Q: The target is an HPt domain-containing protein from Vibrio.

Target sequence: MIDLTHFWNAADHDPVLAQQLAEMYIDTVQQTAAQVDDALNNDDRHMICELVHRLKGSTAILGFSQQQSTLDELYQYSKSATMIELTSMPHDIQTLLSPILDRLRREFTE

Starting minibinder sequence: MRISPEVDPLLEPLAGFGSREDLREFFSNILERLRERGVSEETVERAERIFDRFEEAYEEERERNQ

Here is the predicted structure of the unmutated complex.
Amino acid sequence: MIDLTHFWNAADHDPVLAQQLAEMYIDTVQQTAAQVDDALNNDDRHMICELVHRLKGSTAILGFSQQQSTLDELYQYSKSATMIELTSMPHDIQTLLSPILDRLRREFTE
Amino acid sequence: MRISPEVDPLLEPLAGFGSREDLREFFSNILERLRERGVSEETVERAERIFDRFEEAYEEERERNQ
């Protein structure tokens, strides 16, 4: 379901690098969702925008363009939406990216 | 910056970056995490070369579109 063609290109077809990038991306997604939740609790829009922007970039460079497009929409939304409207964002991030995480876990960390 | 998908499929993911500085920061964070995890210097050097290619492609597309 999740296409890894671009991810392998990003890893230069190196299995050691691919495994390290996969583990790092999994960690990044989990950390980012928690940090967005913390930023929401602190009414810190700047931090929310920064976190989503970085996650968008990480997702893009590893070749997950479909999810990157949706993250770009979330990034634009984070710039103007109210903090109440952004309450679901940590969950939305995890729901959007979980297919990637599941695929990477199966391929590289099991 | 906008990168046309028809120009280079490898560049399509870069369309989400607003500046070269954002791209550099992203790569630096990846390299730092790789070093923290104890990967070999050879692996870090391979990653650096990959990221240099991405940065070069980003600048070429930006110049072409300006």

A: All structures and binding changes here are computed predictions, not measurements.

Q: What happens to binding if we change the binder's Pro13 to Arg, Glu25 to Asp and Arg33 to Phe?

A: It is predicted to stay roughly unchanged. Neither this variant nor the starting sequence settles reliably on the target, so the start remains the working design.

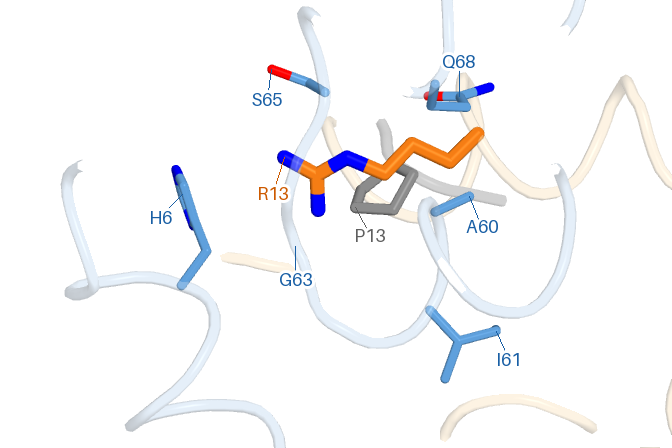
Pro13 to Arg near target Ser65 and Gln68, with old side chains gray, new ones orange and target residues blue in all close-ups. Throughout, dashed lines are the polar contacts of just the one model drawn; the text goes by what most predictions agree on, which may be fewer bonds.

Q: Say we introduce Asp22 to Ser, Thr43 to Asp and Phe54 to Ala. Gain, loss or no real change?

A: A predicted loss, so they are dropped. These substitutions sit in the binder's second and third helices, but without a trustworthy placement, contacts cannot explain the result.

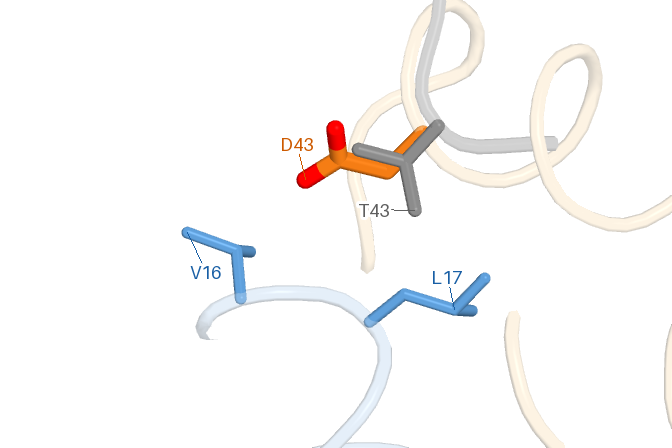
Thr43 to Asp, with target Val16 and Leu17.

Q: Does the variant with Glu25 to Arg, Ile30 to Thr and Phe54 to Leu bind less or more avidly than the working design?

A: About equally, by prediction. Its position on the target is still uncertain, and the working design stays.

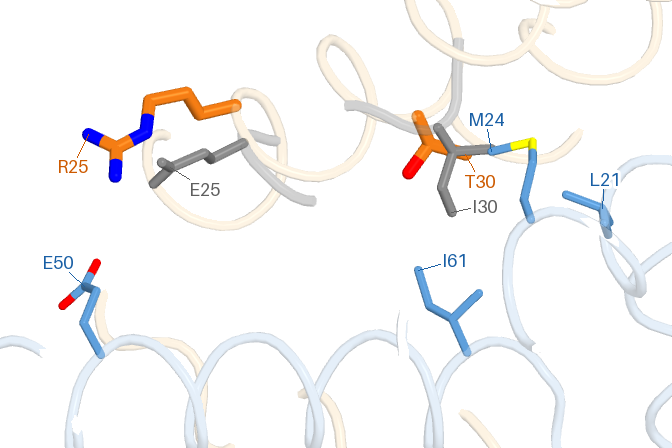
Ile30 to Thr and Glu25 to Arg, with target Leu21, Met24, Glu50 and Ile61.

Q: Describe how the Ile3 to Leu variant binds compared with the working design.

A: It is expected to bind much the same, and is not kept. This conservative swap in the opening loop leaves the binding mode unresolved.

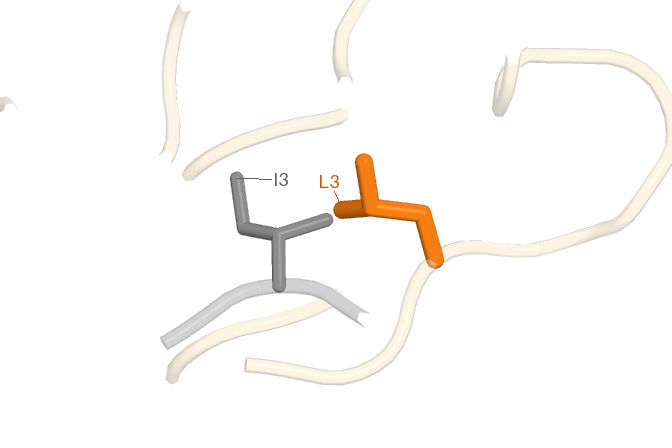
Ile3 to Leu, with the old binder overlaid on the new pose and no target residue near enough to draw.

Q: How do Leu10 to His, Pro13 to Arg and Phe17 to Leu change affinity?

A: They raise predicted affinity, and this becomes the working design. The binder now has a well-defined pose. In its first helix, His10 rests against target His6 and Gly63 and hydrogen-bonds to the backbone of Ala60. Binder Arg13 hydrogen-bonds to target Ser65, while binder Leu17 lies against target Ala60.

Histidine and arginine offer hydrogen bonds that leucine and proline side chains cannot, which may help fix the orientation. No single substitution can take the credit, and Arg13 brought no gain in its earlier combination.

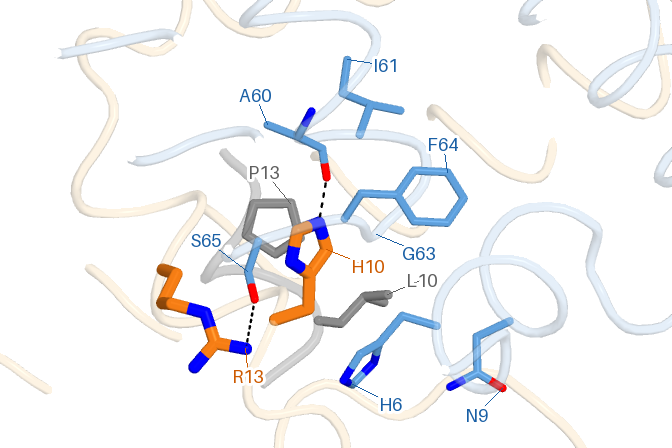
Leu10 to His and Pro13 to Arg, with target His6, Ala60, Gly63 and Ser65.

Q: What happens with Gly18 to Ile?

A: Modelled binding improves, and the substitution is carried forward. Glycine in this binder loop made no lasting contact, whereas isoleucine presses against target Ile61, plausibly burying more of that nonpolar side chain.

Binder Leu23 also reaches Ile61, His10 gains a hydrogen bond to its backbone, and Arg13 gains one to target Gln68. The gain comes despite binder Asp8 losing hydrogen bonds to target His6 and Asn9, and His10 leaving Gly63.

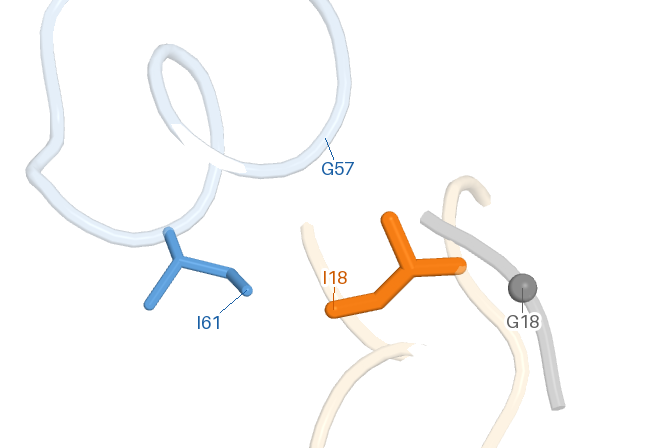
Gly18 to Ile beside target Gly57 and Ile61, with the old binder overlaid on the new pose.

Q: Suppose we make Phe26 to Tyr, Arg37 to Ala and Val39 to Asn. Gain, loss or neither?

A: No real change is predicted, so the working design stands. In the second helix, Tyr26 keeps phenylalanine's contacts with target Ser58 and Ile61 but loses Leu62. Ala37 gives up arginine's salt bridges to target Glu23 and Asp27, and loop position 39 only grazes target Gln20 either way. Those salt bridges therefore seem dispensable in this combination.

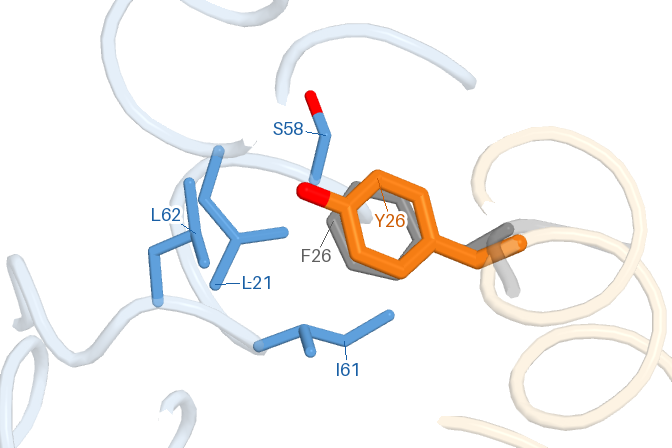
Phe26 to Tyr, with target Leu21, Ser58, Ile61 and Leu62.

Q: Is binding less or more avid with Val7 to Ala, Glu21 to Arg and Arg33 to Phe?

A: More avid, the prediction says, and all three join the working design. Binder Arg33 touched target Met24 and formed a salt bridge with Asp27. Phe33 instead lies across target Gln20, Glu23 and Met24, where a flat ring may suit the methionine and its neighbors' carbon chains. Binder positions 7 and 21 make no steady contact before or after, but their contribution cannot be separated out.

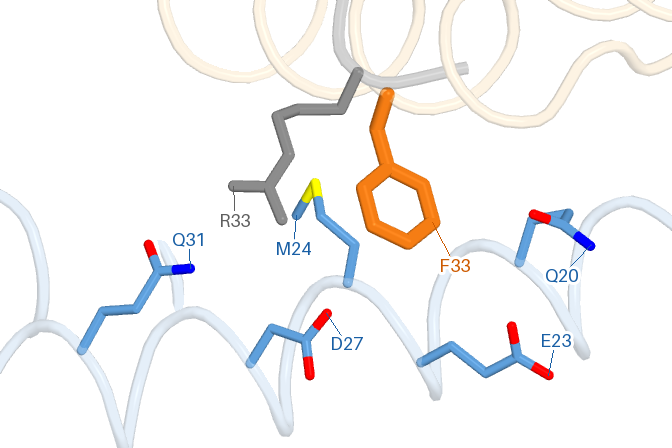
Arg33 to Phe, with target Gln20, Glu23, Met24 and Asp27.

Q: Describe binding after Leu14 to Met, Leu34 to Tyr and Arg46 to Gly.

A: It is predicted to be far weaker, and the variant is discarded. Binder Leu14 sat against target Ala60 and Ile61, Leu34 against Gln20, and Arg46 paired with Asp14. Now there is no dependable pose at all. Altered packing, the lost charge pair or a glycine loosening the third helix could each contribute.

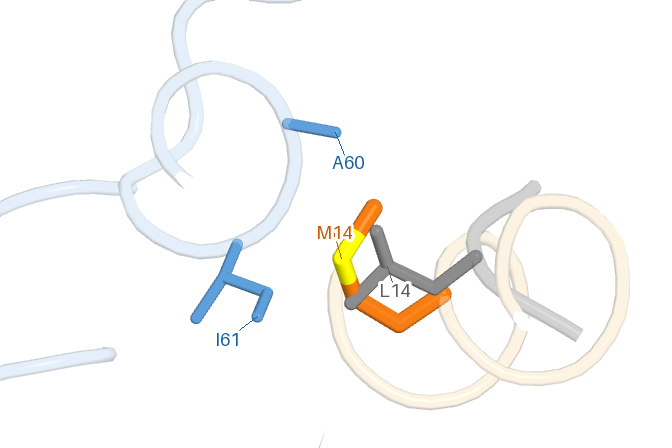
Leu14 to Met, with target Ala60 and Ile61.

Q: How does Phe33 to Tyr change affinity?

A: It probably leaves predicted affinity unchanged, so Phe33 stays. Tyrosine still covers target Met24 and adds a hydrogen bond to Asp27, but loses the packing on Gln20 and Glu23. The exchange appears to be even.

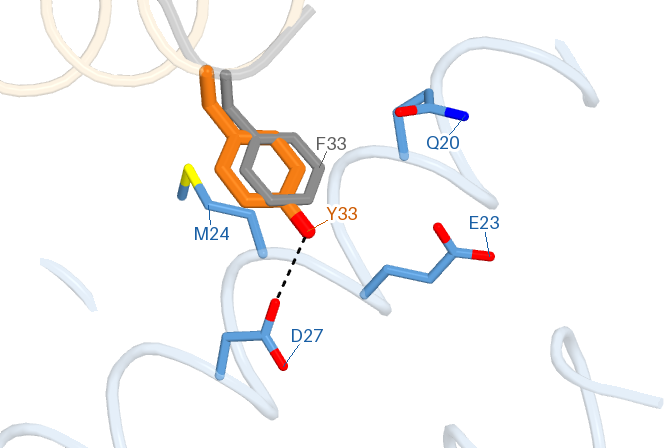
Phe33 to Tyr, with target Gln20, Glu23, Met24 and Asp27.

Q: What happens if we go with Leu14 to Ile, Phe33 to Met and Arg37 to Tyr?

A: Computed binding gets much weaker, and none is kept. Ile14 only brushes target Ala60 and Ile61. Met33 holds on to target Met24 but trades Gln20 and Glu23 for Thr28 and Arg54. Tyr37 lies on target Glu23 and Met24 and hydrogen-bonds to Glu23, replacing arginine's salt bridge there and its hydrogen bond to Gln20.

The binder shifts, and its His10, Ile18 and Leu23 all lose their hold on Ile61. Binder Asp8 regains its hydrogen bonds to target His6 and Asn9, apparently too little compensation.

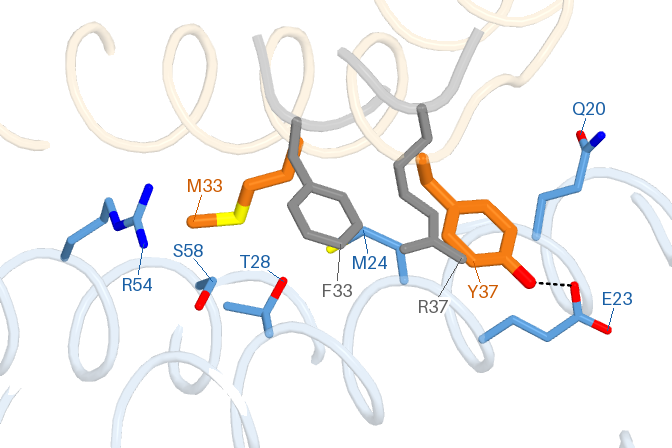
Phe33 to Met and Arg37 to Tyr near target Glu23, Met24, Thr28 and Arg54, with the old binder overlaid on the new pose.

Q: Say we engineer in Arg37 to Lys, Ala47 to Leu and Arg53 to Val. Gain, loss or no change?

A: A large predicted loss, so the working design is retained. Lys37 pairs with target Asp27, abandoning Gln20 and Glu23. In the third helix, Leu47 touches target Leu17 as alanine did, and Val53 forfeits the salt bridge to target Asp12.

Binder Ile18 also leaves target Ile61, and Phe26 moves from Met24 and Leu62 toward Gly57. Since removing Arg37 was tolerated earlier, crowding at 47 or the missing charge at 53 seems the likelier cause, though neither is isolated.

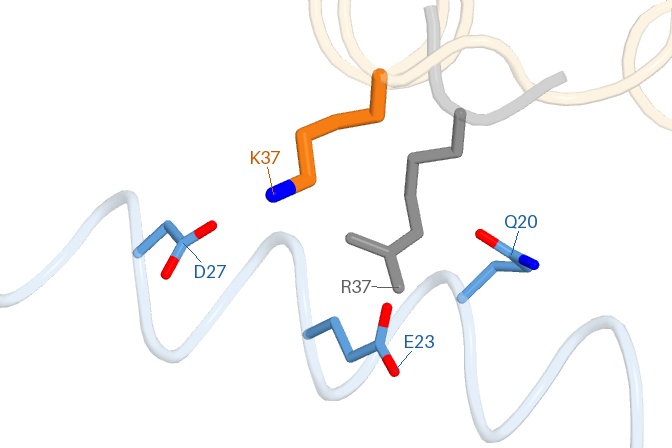
Arg37 to Lys, with target Gln20, Glu23 and Asp27.

Q: Do Leu17 to Ile, Asp22 to His and Val39 to Gln make binding less or more avid?

A: It is predicted to be about as avid, and they are set aside. Binder position 17 remains marginal, skimming target Gln68 and now Ala60. His22 lies against target Arg54 and Gly57, where aspartate only grazed His53, and Gln39 meets target Gln20 as valine did. Binder Ile18 adds contacts with Gly57 and Ala60, while Arg37 loses its bond to Gln20. Extra contact need not bring a gain.

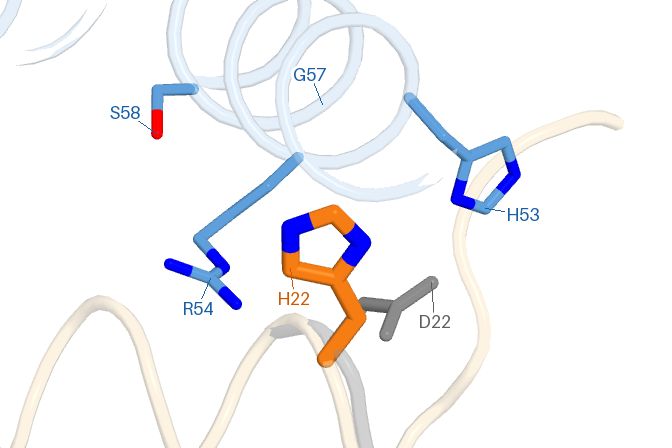
Asp22 to His, with target His53, Arg54, Gly57 and Ser58.

Q: Describe how the variant with Glu25 to Asp and Ile30 to Ala binds.

A: It is modelled to bind more tightly and becomes the working design. Both second-helix side chains shrink. Asp25 loses glutamate's faint contact with target Arg54, and Ala30 keeps isoleucine's contact with target Met24 but not Leu21. The contacts do not explain the gain, though less bulk might let the helix seat more comfortably.

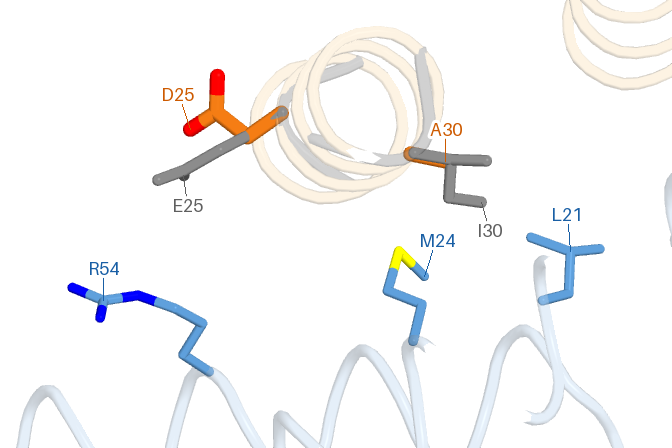
Ile30 to Ala and Glu25 to Asp, with target Leu21, Met24 and Arg54.

Q: How do Leu14 to Val, Glu36 to Ser and Glu45 to Leu affect affinity?

A: Predicted affinity hardly moves, so they are not adopted. The shorter Val14 keeps target Ile61 but loses Ala60. Binder His10 now also leans on Ile61, perhaps compensating, while Phe54 leaves target Ala10. Binder positions 36 and 45 have no sustained contact in either form.

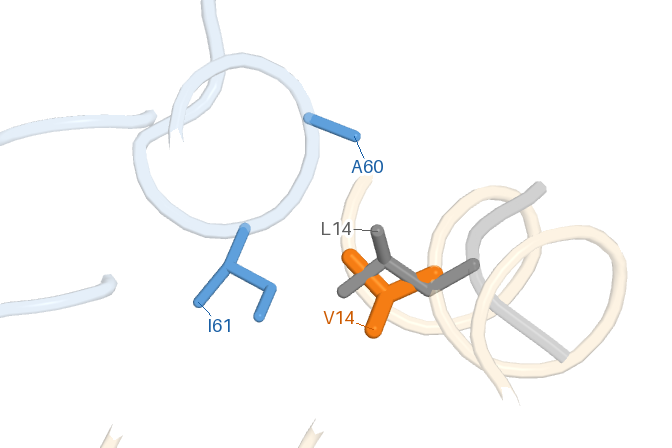
Leu14 to Val, with target Ala60 and Ile61.

Q: What happens with Arg2 to Lys, Ile3 to Leu and Asn29 to Gln?

A: Little changes in the prediction, and the working design holds. Lys2 newly skims target Asp12, and position 3 stays out of contact. The longer Gln29 rests on target Met24, which asparagine only brushed, and hydrogen-bonds to Thr28. Binder Arg13 loses its hydrogen bond to target Ser69, possibly offsetting this.

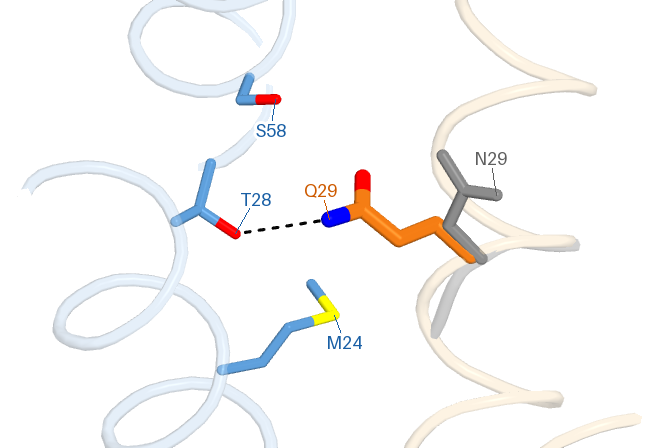
Asn29 to Gln, with target Met24, Thr28 and Ser58.

Q: Suppose we make Leu17 to Thr and Phe33 to Leu. Gain, loss or neither?

A: A predicted loss, so both are dropped. Thr17 gives up a slight contact with target Gln68, and Leu33 keeps target Met24 but loses Glu23. Binder Arg37 adds packing on Glu23, while Leu34 leaves target Leu17. Leucine may cover this surface less well than a ring, though Thr17 could share the blame.

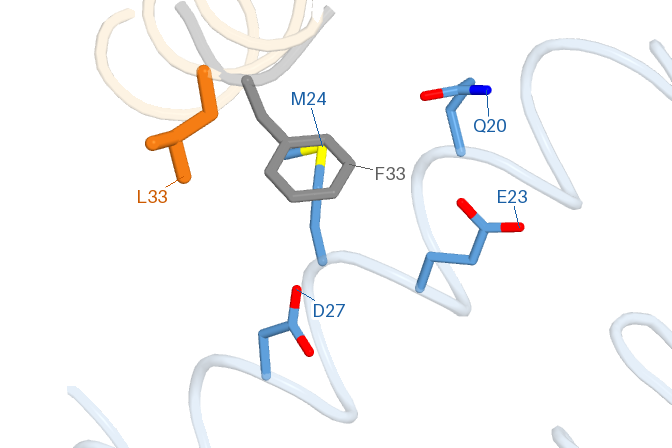
Phe33 to Leu, with target Gln20, Glu23, Met24 and Asp27.

Q: Which design is best overall?

A: The working design that gained Asp25 and Ala30. It has a confidently modelled interface and is predicted to bind far better than the start.

Final sequence: MRISPEADPHLERLAGLISRRDLRDFFSNALEFLRERGVSEETVERAERIFDRFEEAYEEERERNQ

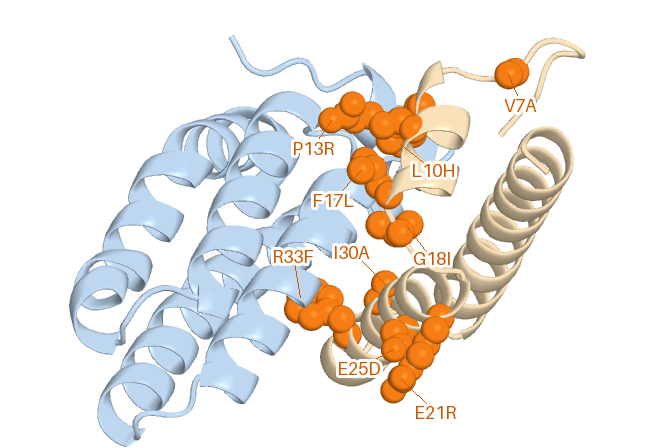
The final complex, with the target pale blue, the binder pale orange and side chains differing from the start as orange spheres.

Q: What does this target want from a binder?

A: The predictions favor nonpolar side chains around target Ile61, supplied by binder Leu14, Ile18, Leu23 and Phe26. Ile18 is the one gain traced to a single substitution. Over target Met24, they favor an aromatic ring at binder position 33, Phe or Tyr, and a small residue at 30, though Ala30 arrived together with Asp25. Binder Leu34, Ala47, Ile50 and Phe51 cover target Leu17.

Polar contacts flank this packing. Binder His10 hydrogen-bonds to the backbone of target Ile61, and Arg13 to Gln68 and Ser69. Binder Arg46 and Arg53 pair with target Asp14 and Asp12, while the bridge from Arg37 to Glu23 appears less essential.

The predictions argue against combinations that pull the binder off Ile61, strip Arg46 or Arg53, add bulk at 34 or 47, or remove the ring at 33. Each of those warnings comes from several substitutions made together, so the individual causes remain uncertain.